User: The target is a type II toxin-antitoxin system RelE/ParE family toxin from Rhodobacterales.

Target sequence: MVRHNVLTDEFIKVADGAYCEVWFSKKVLKVFKKAPRKNQARTFKILDHLSKFGSDDLHEQQYKAEERLLNSAGKYVMVYATKADQLRVYGCWAGGCPSKFICAEAAIKKTKKADRTKLERAAKCLGE

Starting minibinder: QSSSEKSLRKTLEFMIEIVDDGDEDDEYDKELVSIFADFIKSDPFHRKVLKEILSEMPPGESSRARSIFLEILEDNQ

Here is the predicted structure of the unmutated complex.
């Protein structure tokens, strides 16, 4: 579980639906602000849906499991990506009431290959 | 100012910044603004904190987000 003071100090909550909260790191905010408005809108549409209904109705072109990686507590967690054209937001699930999707990294991709370094960082910013 | 109010304030300030950077002629801007509007409408506490933020903005300084969000607040009274 991510400690509350780390979450509120280094992240902002960007969605708060019946299914979960979604949180962006400062790094994600910087990448997001540089993205075209189309990518921003599509990303928020995905995350708003995720916060309200979870991932069951999202297509792999919108939301995809990328890789299981070690977090800072030494536990394997799945890193997921939202996908809106070239914009990727990488997040991991954290427990609690409500559940939280914690997005620590993002990229504007030039290729199809996932950025391994950003995936590893996204996993390591979370415990659970 | 509670921890949840402080966090919400950061969220709303982010939304203001994003909307201010937008273009009303862009259909994707309308879509994004609509998502932010739903967030504001969904909870009276969100509206309360937003009203406080907007009241702190300089009255002589025009802001696209301020105009849009004030209209949303007036429609949802």
């Amino acid at each position: 579980m991510v400690r509350h003071n780390v979450l509120t100090d280094e992240f902002i909550k960007v969605a708060d639906g019946a299914y979960c909260e979604v949180w962006f790191s400062k790094k994600v905010l910087k990448v997001f602000k540089k993205a075209p408005r189309k990518n921003q809108a599509r990303t928020f549409k995905i995350l708003d849906h995720l916060s309200k209904f979870g991932s069951d109705d999202l297509h792999e072109q919108q939301y995809k499991a990328e890789e299981r990686l070690l977090n800072s507590a030494g536990k394997y967690v799945m890193v997921y990506a939202t996908k809106a054209d070239q914009l990727r937001v990488y997040g991991c699930w954290a427990g609690g009431c409500p559940s939280k999707f914690i997005c620590a990294e993002a990229a504007i991709k030039k290729t199809k290959k996932a950025d391994r370094t950003k995936l590893e960082r996204a996993a390591k910013c979370l415990g659970e | 100012q509670s921890s949840s109010e402080k966090s919400l304030r950061k969220t709303l300030e982010f939304m203001i910044e994003i909307v201010d950077d937008g273009d009303e002629d862009d259909e994707y801007d309308k879509e994004l603004v609509s998502i932010f509007a739903d967030f504001i409408k969904s909870d009276p506490f969100h509206r309360k904190v937003l009203k406080e933020i907007l009241s702190e903005m300089p009255p002589g300084e025009s802001s696209r987000a301020r105009s849009i969000f004030l209209e949303i607040l007036e429609d949802n009274q």

Expert: All structures and binding outcomes here are computed, with no experiment behind them.

User: Is binding better or worse with phenylalanine, valine and asparagine in place of the binder's Asp21, Tyr28 and Leu32?

Expert: Far worse, as predicted, with no reliable pose. In the parent, the best design so far, Tyr28 and Leu32 of helix 2 lie against target Arg37, and Leu32 also covers target Phe44. Polar asparagine probably suits that patch poorly, though the swaps aren't tested separately.

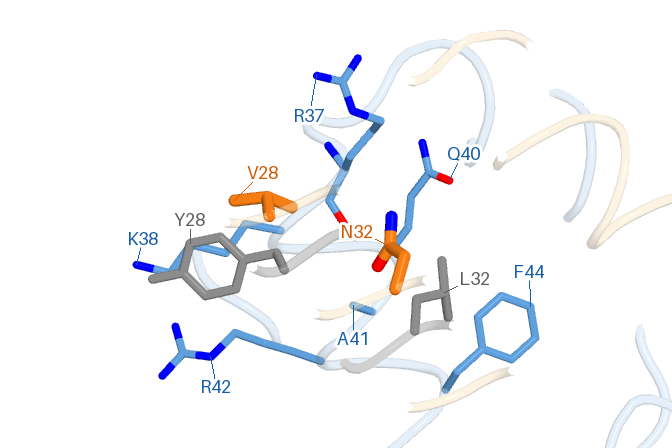
Asn32 and Val28 near target Arg37, Lys38 and Phe44, with old side chains gray, new ones orange and target residues blue. These views use one predicted model apiece and draw its polar contacts as dashes; the text follows the consensus of the predictions, so the two can differ.

User: How would you classify leucines in place of Lys10 and Glu17, with phenylalanine in place of Tyr28?

Expert: Sharply affinity-reducing, by prediction. Phe28 adds contact with target Ala41, but helix 1 loses Lys10's hydrogen bond to the target's Thr8 backbone and Glu17's salt bridge to target Lys33. Leucine can make neither.

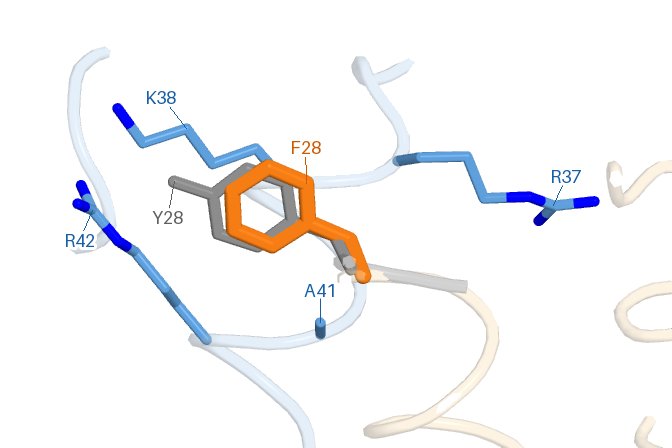
Phe28 in place of tyrosine, near target Arg37, Lys38 and Ala41.

User: How would aspartate and serine in place of Tyr28 and Asp29 change the interaction?

Expert: They are predicted to weaken it. Asp28 still touches target Arg37 and Lys38, but neutral Ser29 gives up the salt bridge to Arg37, a plausible cost.

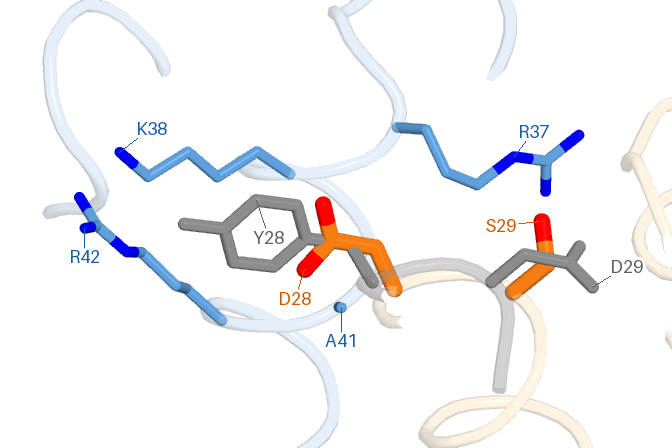
Asp28 and Ser29 beside target Arg37 and Lys38.

User: Is binding better or worse with alanine in place of Asp21 and tyrosine in place of Phe39?

Expert: Better, in the prediction, so this becomes the parent. Position 21 only grazes target Arg37 either way, and Tyr39 has no lasting contact where phenylalanine brushed target Asp16. The binder's Glu31 now meets target Ala41, but the contacts don't clearly explain the gain.

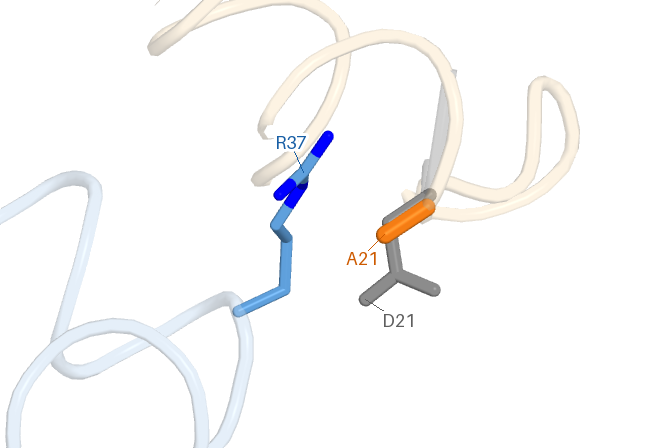
Ala21 in place of aspartate, near target Arg37.

User: Classify alanine, aspartate and threonine in place of Lys10, Glu17 and Ile18.

Expert: The predicted effect is affinity-reducing. Ala10 loses the hydrogen bond to target Thr8, and the shorter Asp17 no longer holds target Lys33. Thr18 keeps its backbone bond to target Arg37 but leaves target Phe32. Any of these could matter.

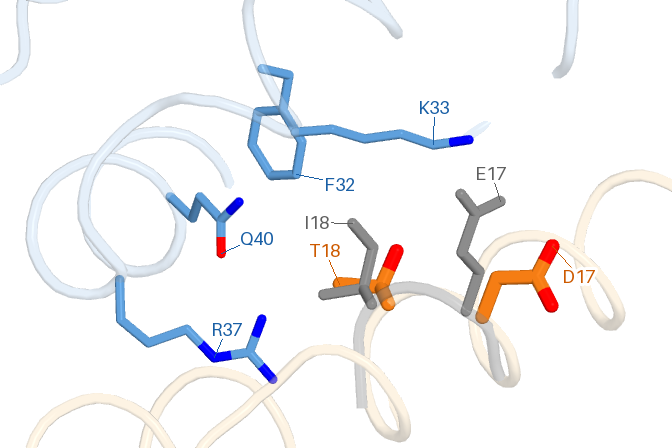
Thr18 and Asp17 near target Phe32, Lys33 and Arg37.

User: What would asparagine and glycine in place of Asp29 and Leu32 do?

Expert: They would greatly weaken predicted binding, leaving no dependable pose. Asparagine lacks the charge that pairs with target Arg37. Glycine removes the side chain covering target Ala41 and Phe44, and may also loosen helix 2.

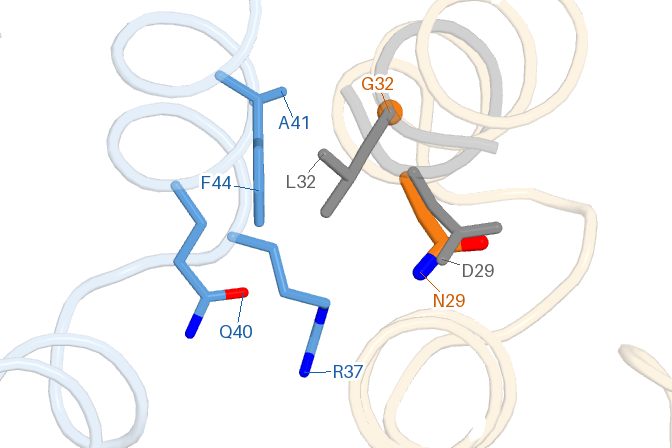
Gly32 and Asn29 near target Arg37, Gln40, Ala41 and Phe44.

User: Better or worse with arginine in place of Phe14 and methionine in place of Tyr28?

Expert: Much worse, with no convincing pose predicted. Phe14, on helix 1, sits among target Val14, Leu29, Phe32 and Phe44. A charge is probably unwelcome in that oily pocket, though losing Tyr28's ring may contribute.

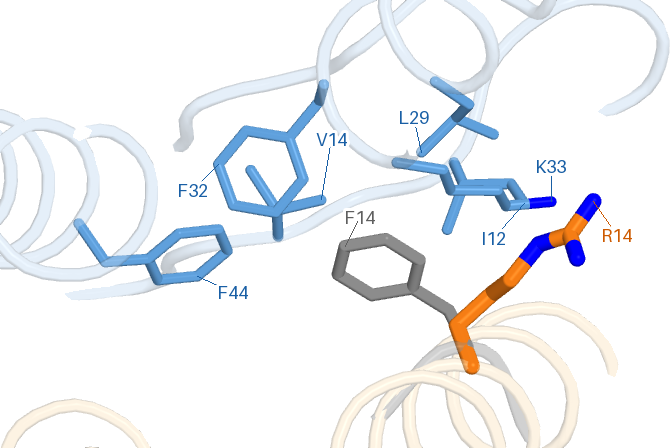
Arg14, laid onto the parent's pose, among target Val14, Leu29, Phe32 and Phe44.

User: How do serine in place of Val19 and tyrosine in place of Phe36 rate?

Expert: Strongly affinity-reducing, as modelled. Position 19 still only skims target Arg37, and position 36 still meets target Phe44. Elsewhere, the binder's Phe14 loses target Val14 and its Asp26 loses target Arg37. The new hydroxyls may disturb nonpolar packing.

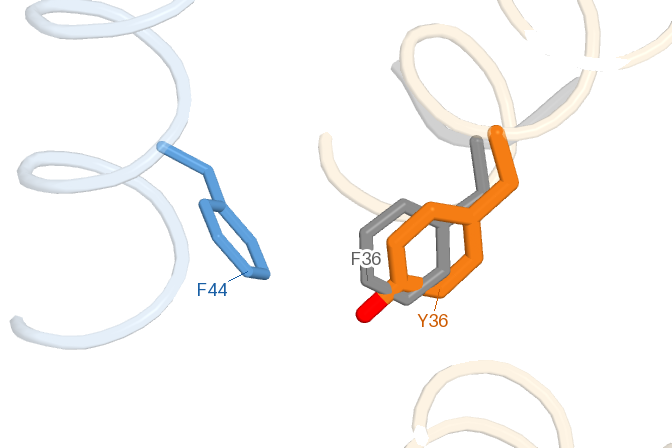
Tyr36 in place of phenylalanine, beside target Phe44.

User: How would leucine and lysine in place of Phe36 and Arg64 affect binding?

Expert: They are expected to weaken it. Leu36 still touches target Phe44, perhaps less snugly than a ring, and the binder's Leu32 loses target Gln40. Lys64, on helix 4, still puts a positive charge near target Arg37.

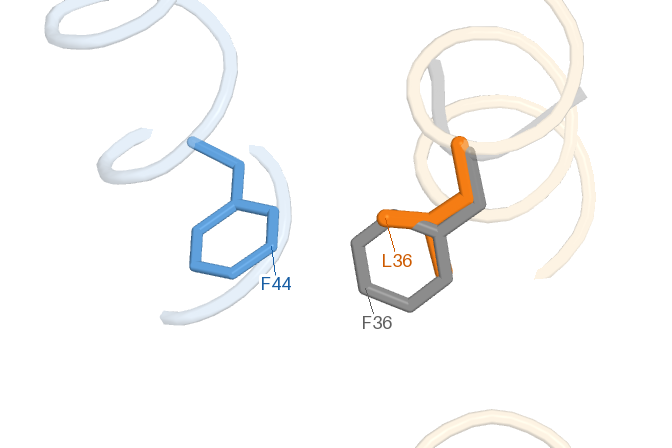
Leu36 in place of phenylalanine, beside target Phe44.

User: Is leucine in place of Ile35, with alanine in place of Phe36, better or worse?

Expert: Predicted binding is far worse. Leu35 keeps target Phe44 and Asp48 but loses Lys45, while Ala36 no longer reaches Phe44, probably leaving a gap.

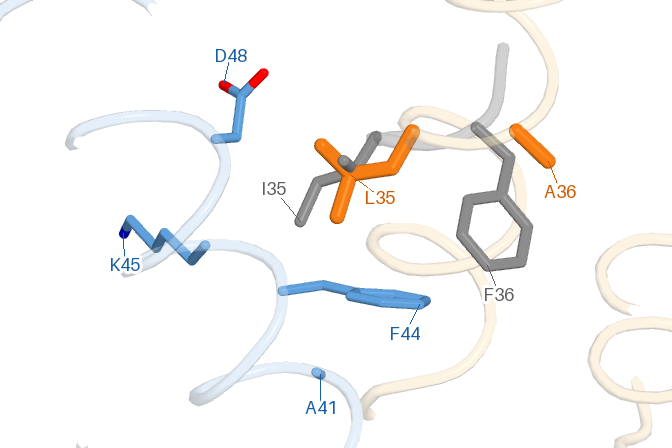
Leu35 and Ala36 near target Phe44, Lys45 and Asp48.

User: Classify glutamine and asparagine in place of Ser7 and Ser62.

Expert: Affinity-enhancing, by prediction, and both carry forward. On helix 1, Ser7 hardly reached target Lys13 and Trp23, while the longer glutamine rests against both. Loop position 62 has no stable target contact either way, so Gln7 is the likelier contributor.

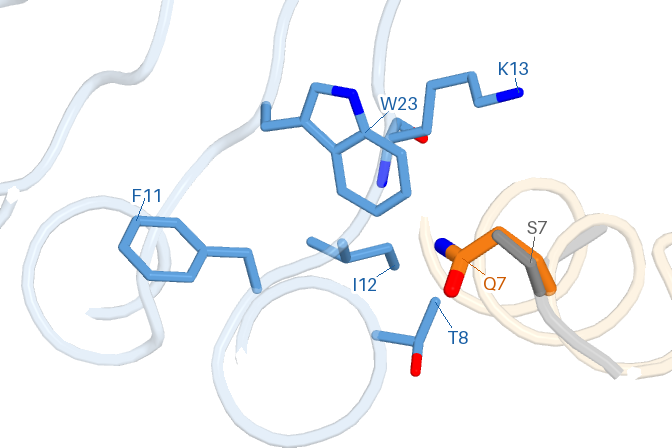
Gln7 in place of serine, near target Lys13 and Trp23.

User: What would leucine in place of Ile18 and serine in place of Asp29 do?

Expert: They would weaken the modelled interaction. Leu18 keeps target Phe32 and adds Phe44, but Ser29 again forfeits the salt bridge to target Arg37. The binder's Asp26 and Leu32 also lose Arg37, suggesting that the extra packing cannot make up for releasing it.

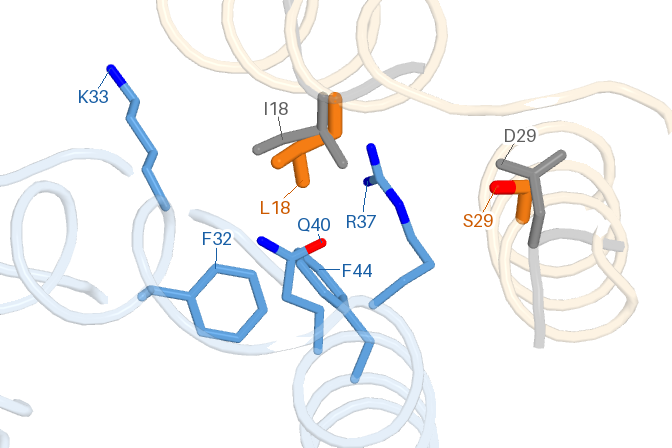
Leu18 and Ser29 near target Phe32, Arg37 and Phe44.

User: Better or worse with leucine, phenylalanine and isoleucine in place of Ser3, Met15 and Glu31?

Expert: Better, as computed, making this the new parent. Leu3 lies against target Leu7 and Thr8, where serine had no firm contact. Phe15 meets target Phe44, whereas methionine grazed target Val14. Ile31 trades a salt bridge with target Lys45 for packing against it and Ala41.

The binder's Gln7 also shifts from target Lys13 and Trp23 to hydrogen-bond with the Val6 and Thr8 backbone, while the binder's Lys10 lets go of Thr8. Added nonpolar coverage plausibly helps, but no swap can be credited alone.

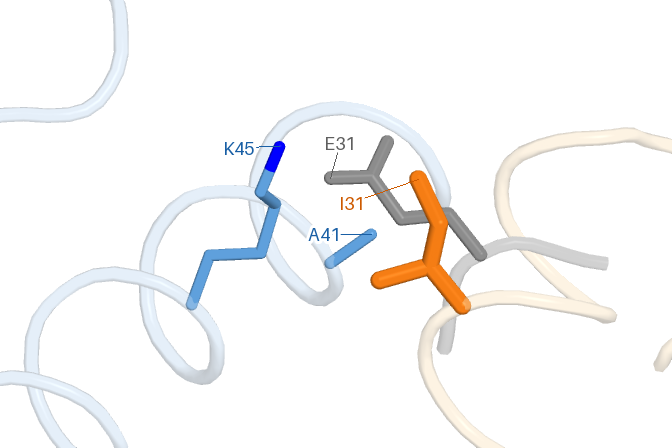
Ile31 in place of glutamate, beside target Ala41 and Lys45.

User: How would you classify methionine and leucine in place of Phe14 and Ile31?

Expert: Heavily affinity-reducing, in the prediction. Leu31 keeps the same partners, but Met14 retains only target Ile12 and Leu29, losing Val14, Phe32, Lys33 and Phe44. A slim, flexible chain seems unable to fill the pocket.

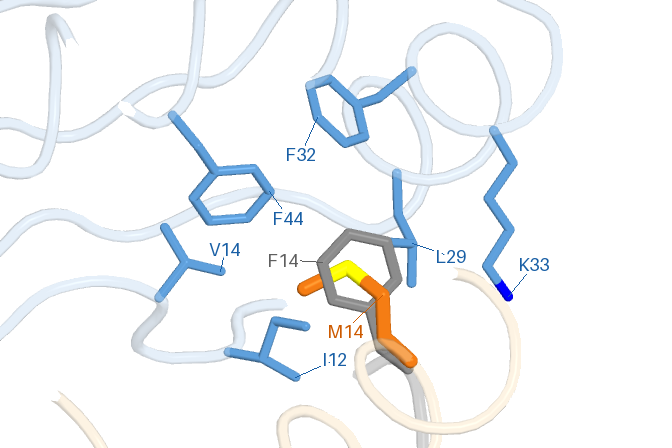
Met14 among target Ile12, Val14, Leu29, Phe32 and Phe44.

User: How would phenylalanine, valine and tyrosine in place of Gln7, Ile35 and Phe36 change things?

Expert: Predicted binding would weaken greatly. Phe7 touches target Leu7 and Thr8, but its ring cannot make glutamine's hydrogen bonds to the target backbone. The smaller Val35 loses target Phe44 and Lys45, while Tyr36 stays on Phe44. The binder's Leu3 also comes away, and its Tyr39 loses a hydrogen bond the parent makes to the target's Lys13 backbone.

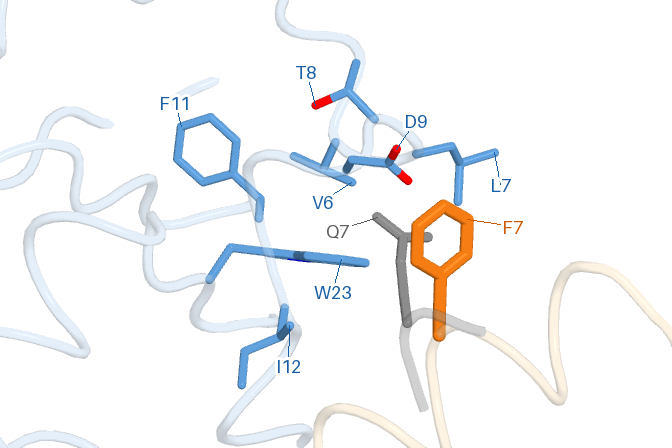
Phe7 in place of glutamine, near target Val6, Leu7, Thr8 and Phe11.

User: Is binding better or worse with tryptophan in place of Phe14 and leucine in place of Ile35?

Expert: Worse, by prediction. Trp14 reaches target Phe24 but loses Ile12 and Lys33, and Leu35 loses target Asp48. The binder's Leu3 also leaves the target, so the bulkier ring may displace helix 1.

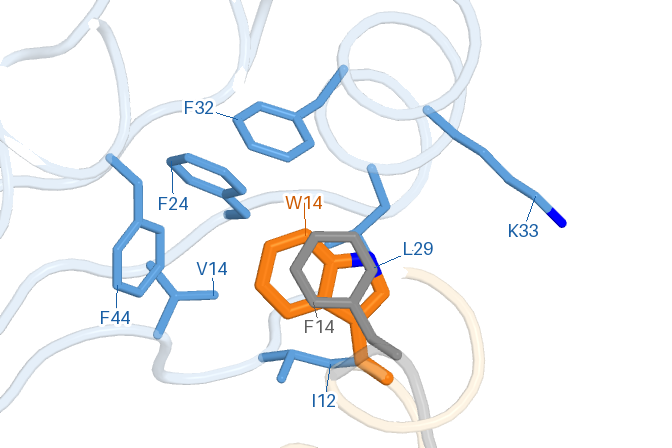
Trp14 among target Val14, Phe24, Leu29, Phe32 and Phe44.

User: Which design is best overall, and what does this target want?

Expert: The best carries Leu3, Gln7, Phe15, Ala21, Ile31, Tyr39 and Asn62. Its predicted binding is far better than the starting design's, with a confidently modelled interface.

Final sequence: QSLSEKQLRKTLEFFIEIVDAGDEDDEYDKILVSIFADYIKSDPFHRKVLKEILSEMPPGENSRARSIFLEILEDNQ

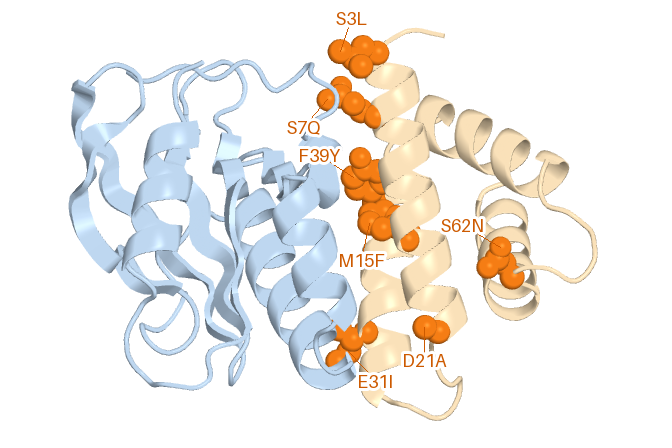
The final complex, with the target pale blue, the binder pale orange and side chains that differ from the start as orange spheres.

The predictions favor a nonpolar core, with the binder's Phe14 in the pocket lined by target Val14, Leu29, Phe32 and Phe44. The binder's Phe15, Leu32, Ile35 and Phe36 surround Phe44, while its Leu3, Ile18, Tyr28 and Ile31 extend the packing.

Around that core, they favor the binder's acidic Glu17, Asp29 and Asp38 facing target Lys33, Arg37 and Lys52, and its Gln7, Thr11 and Tyr39 hydrogen-bonding to the target backbone.

They disfavor replacing Phe14 or Phe36, putting small or polar residues at 32, reshaping Ile35, and losing the salt bridges at 17 and 29. Because the swaps came in groups, each single-position preference remains an inference.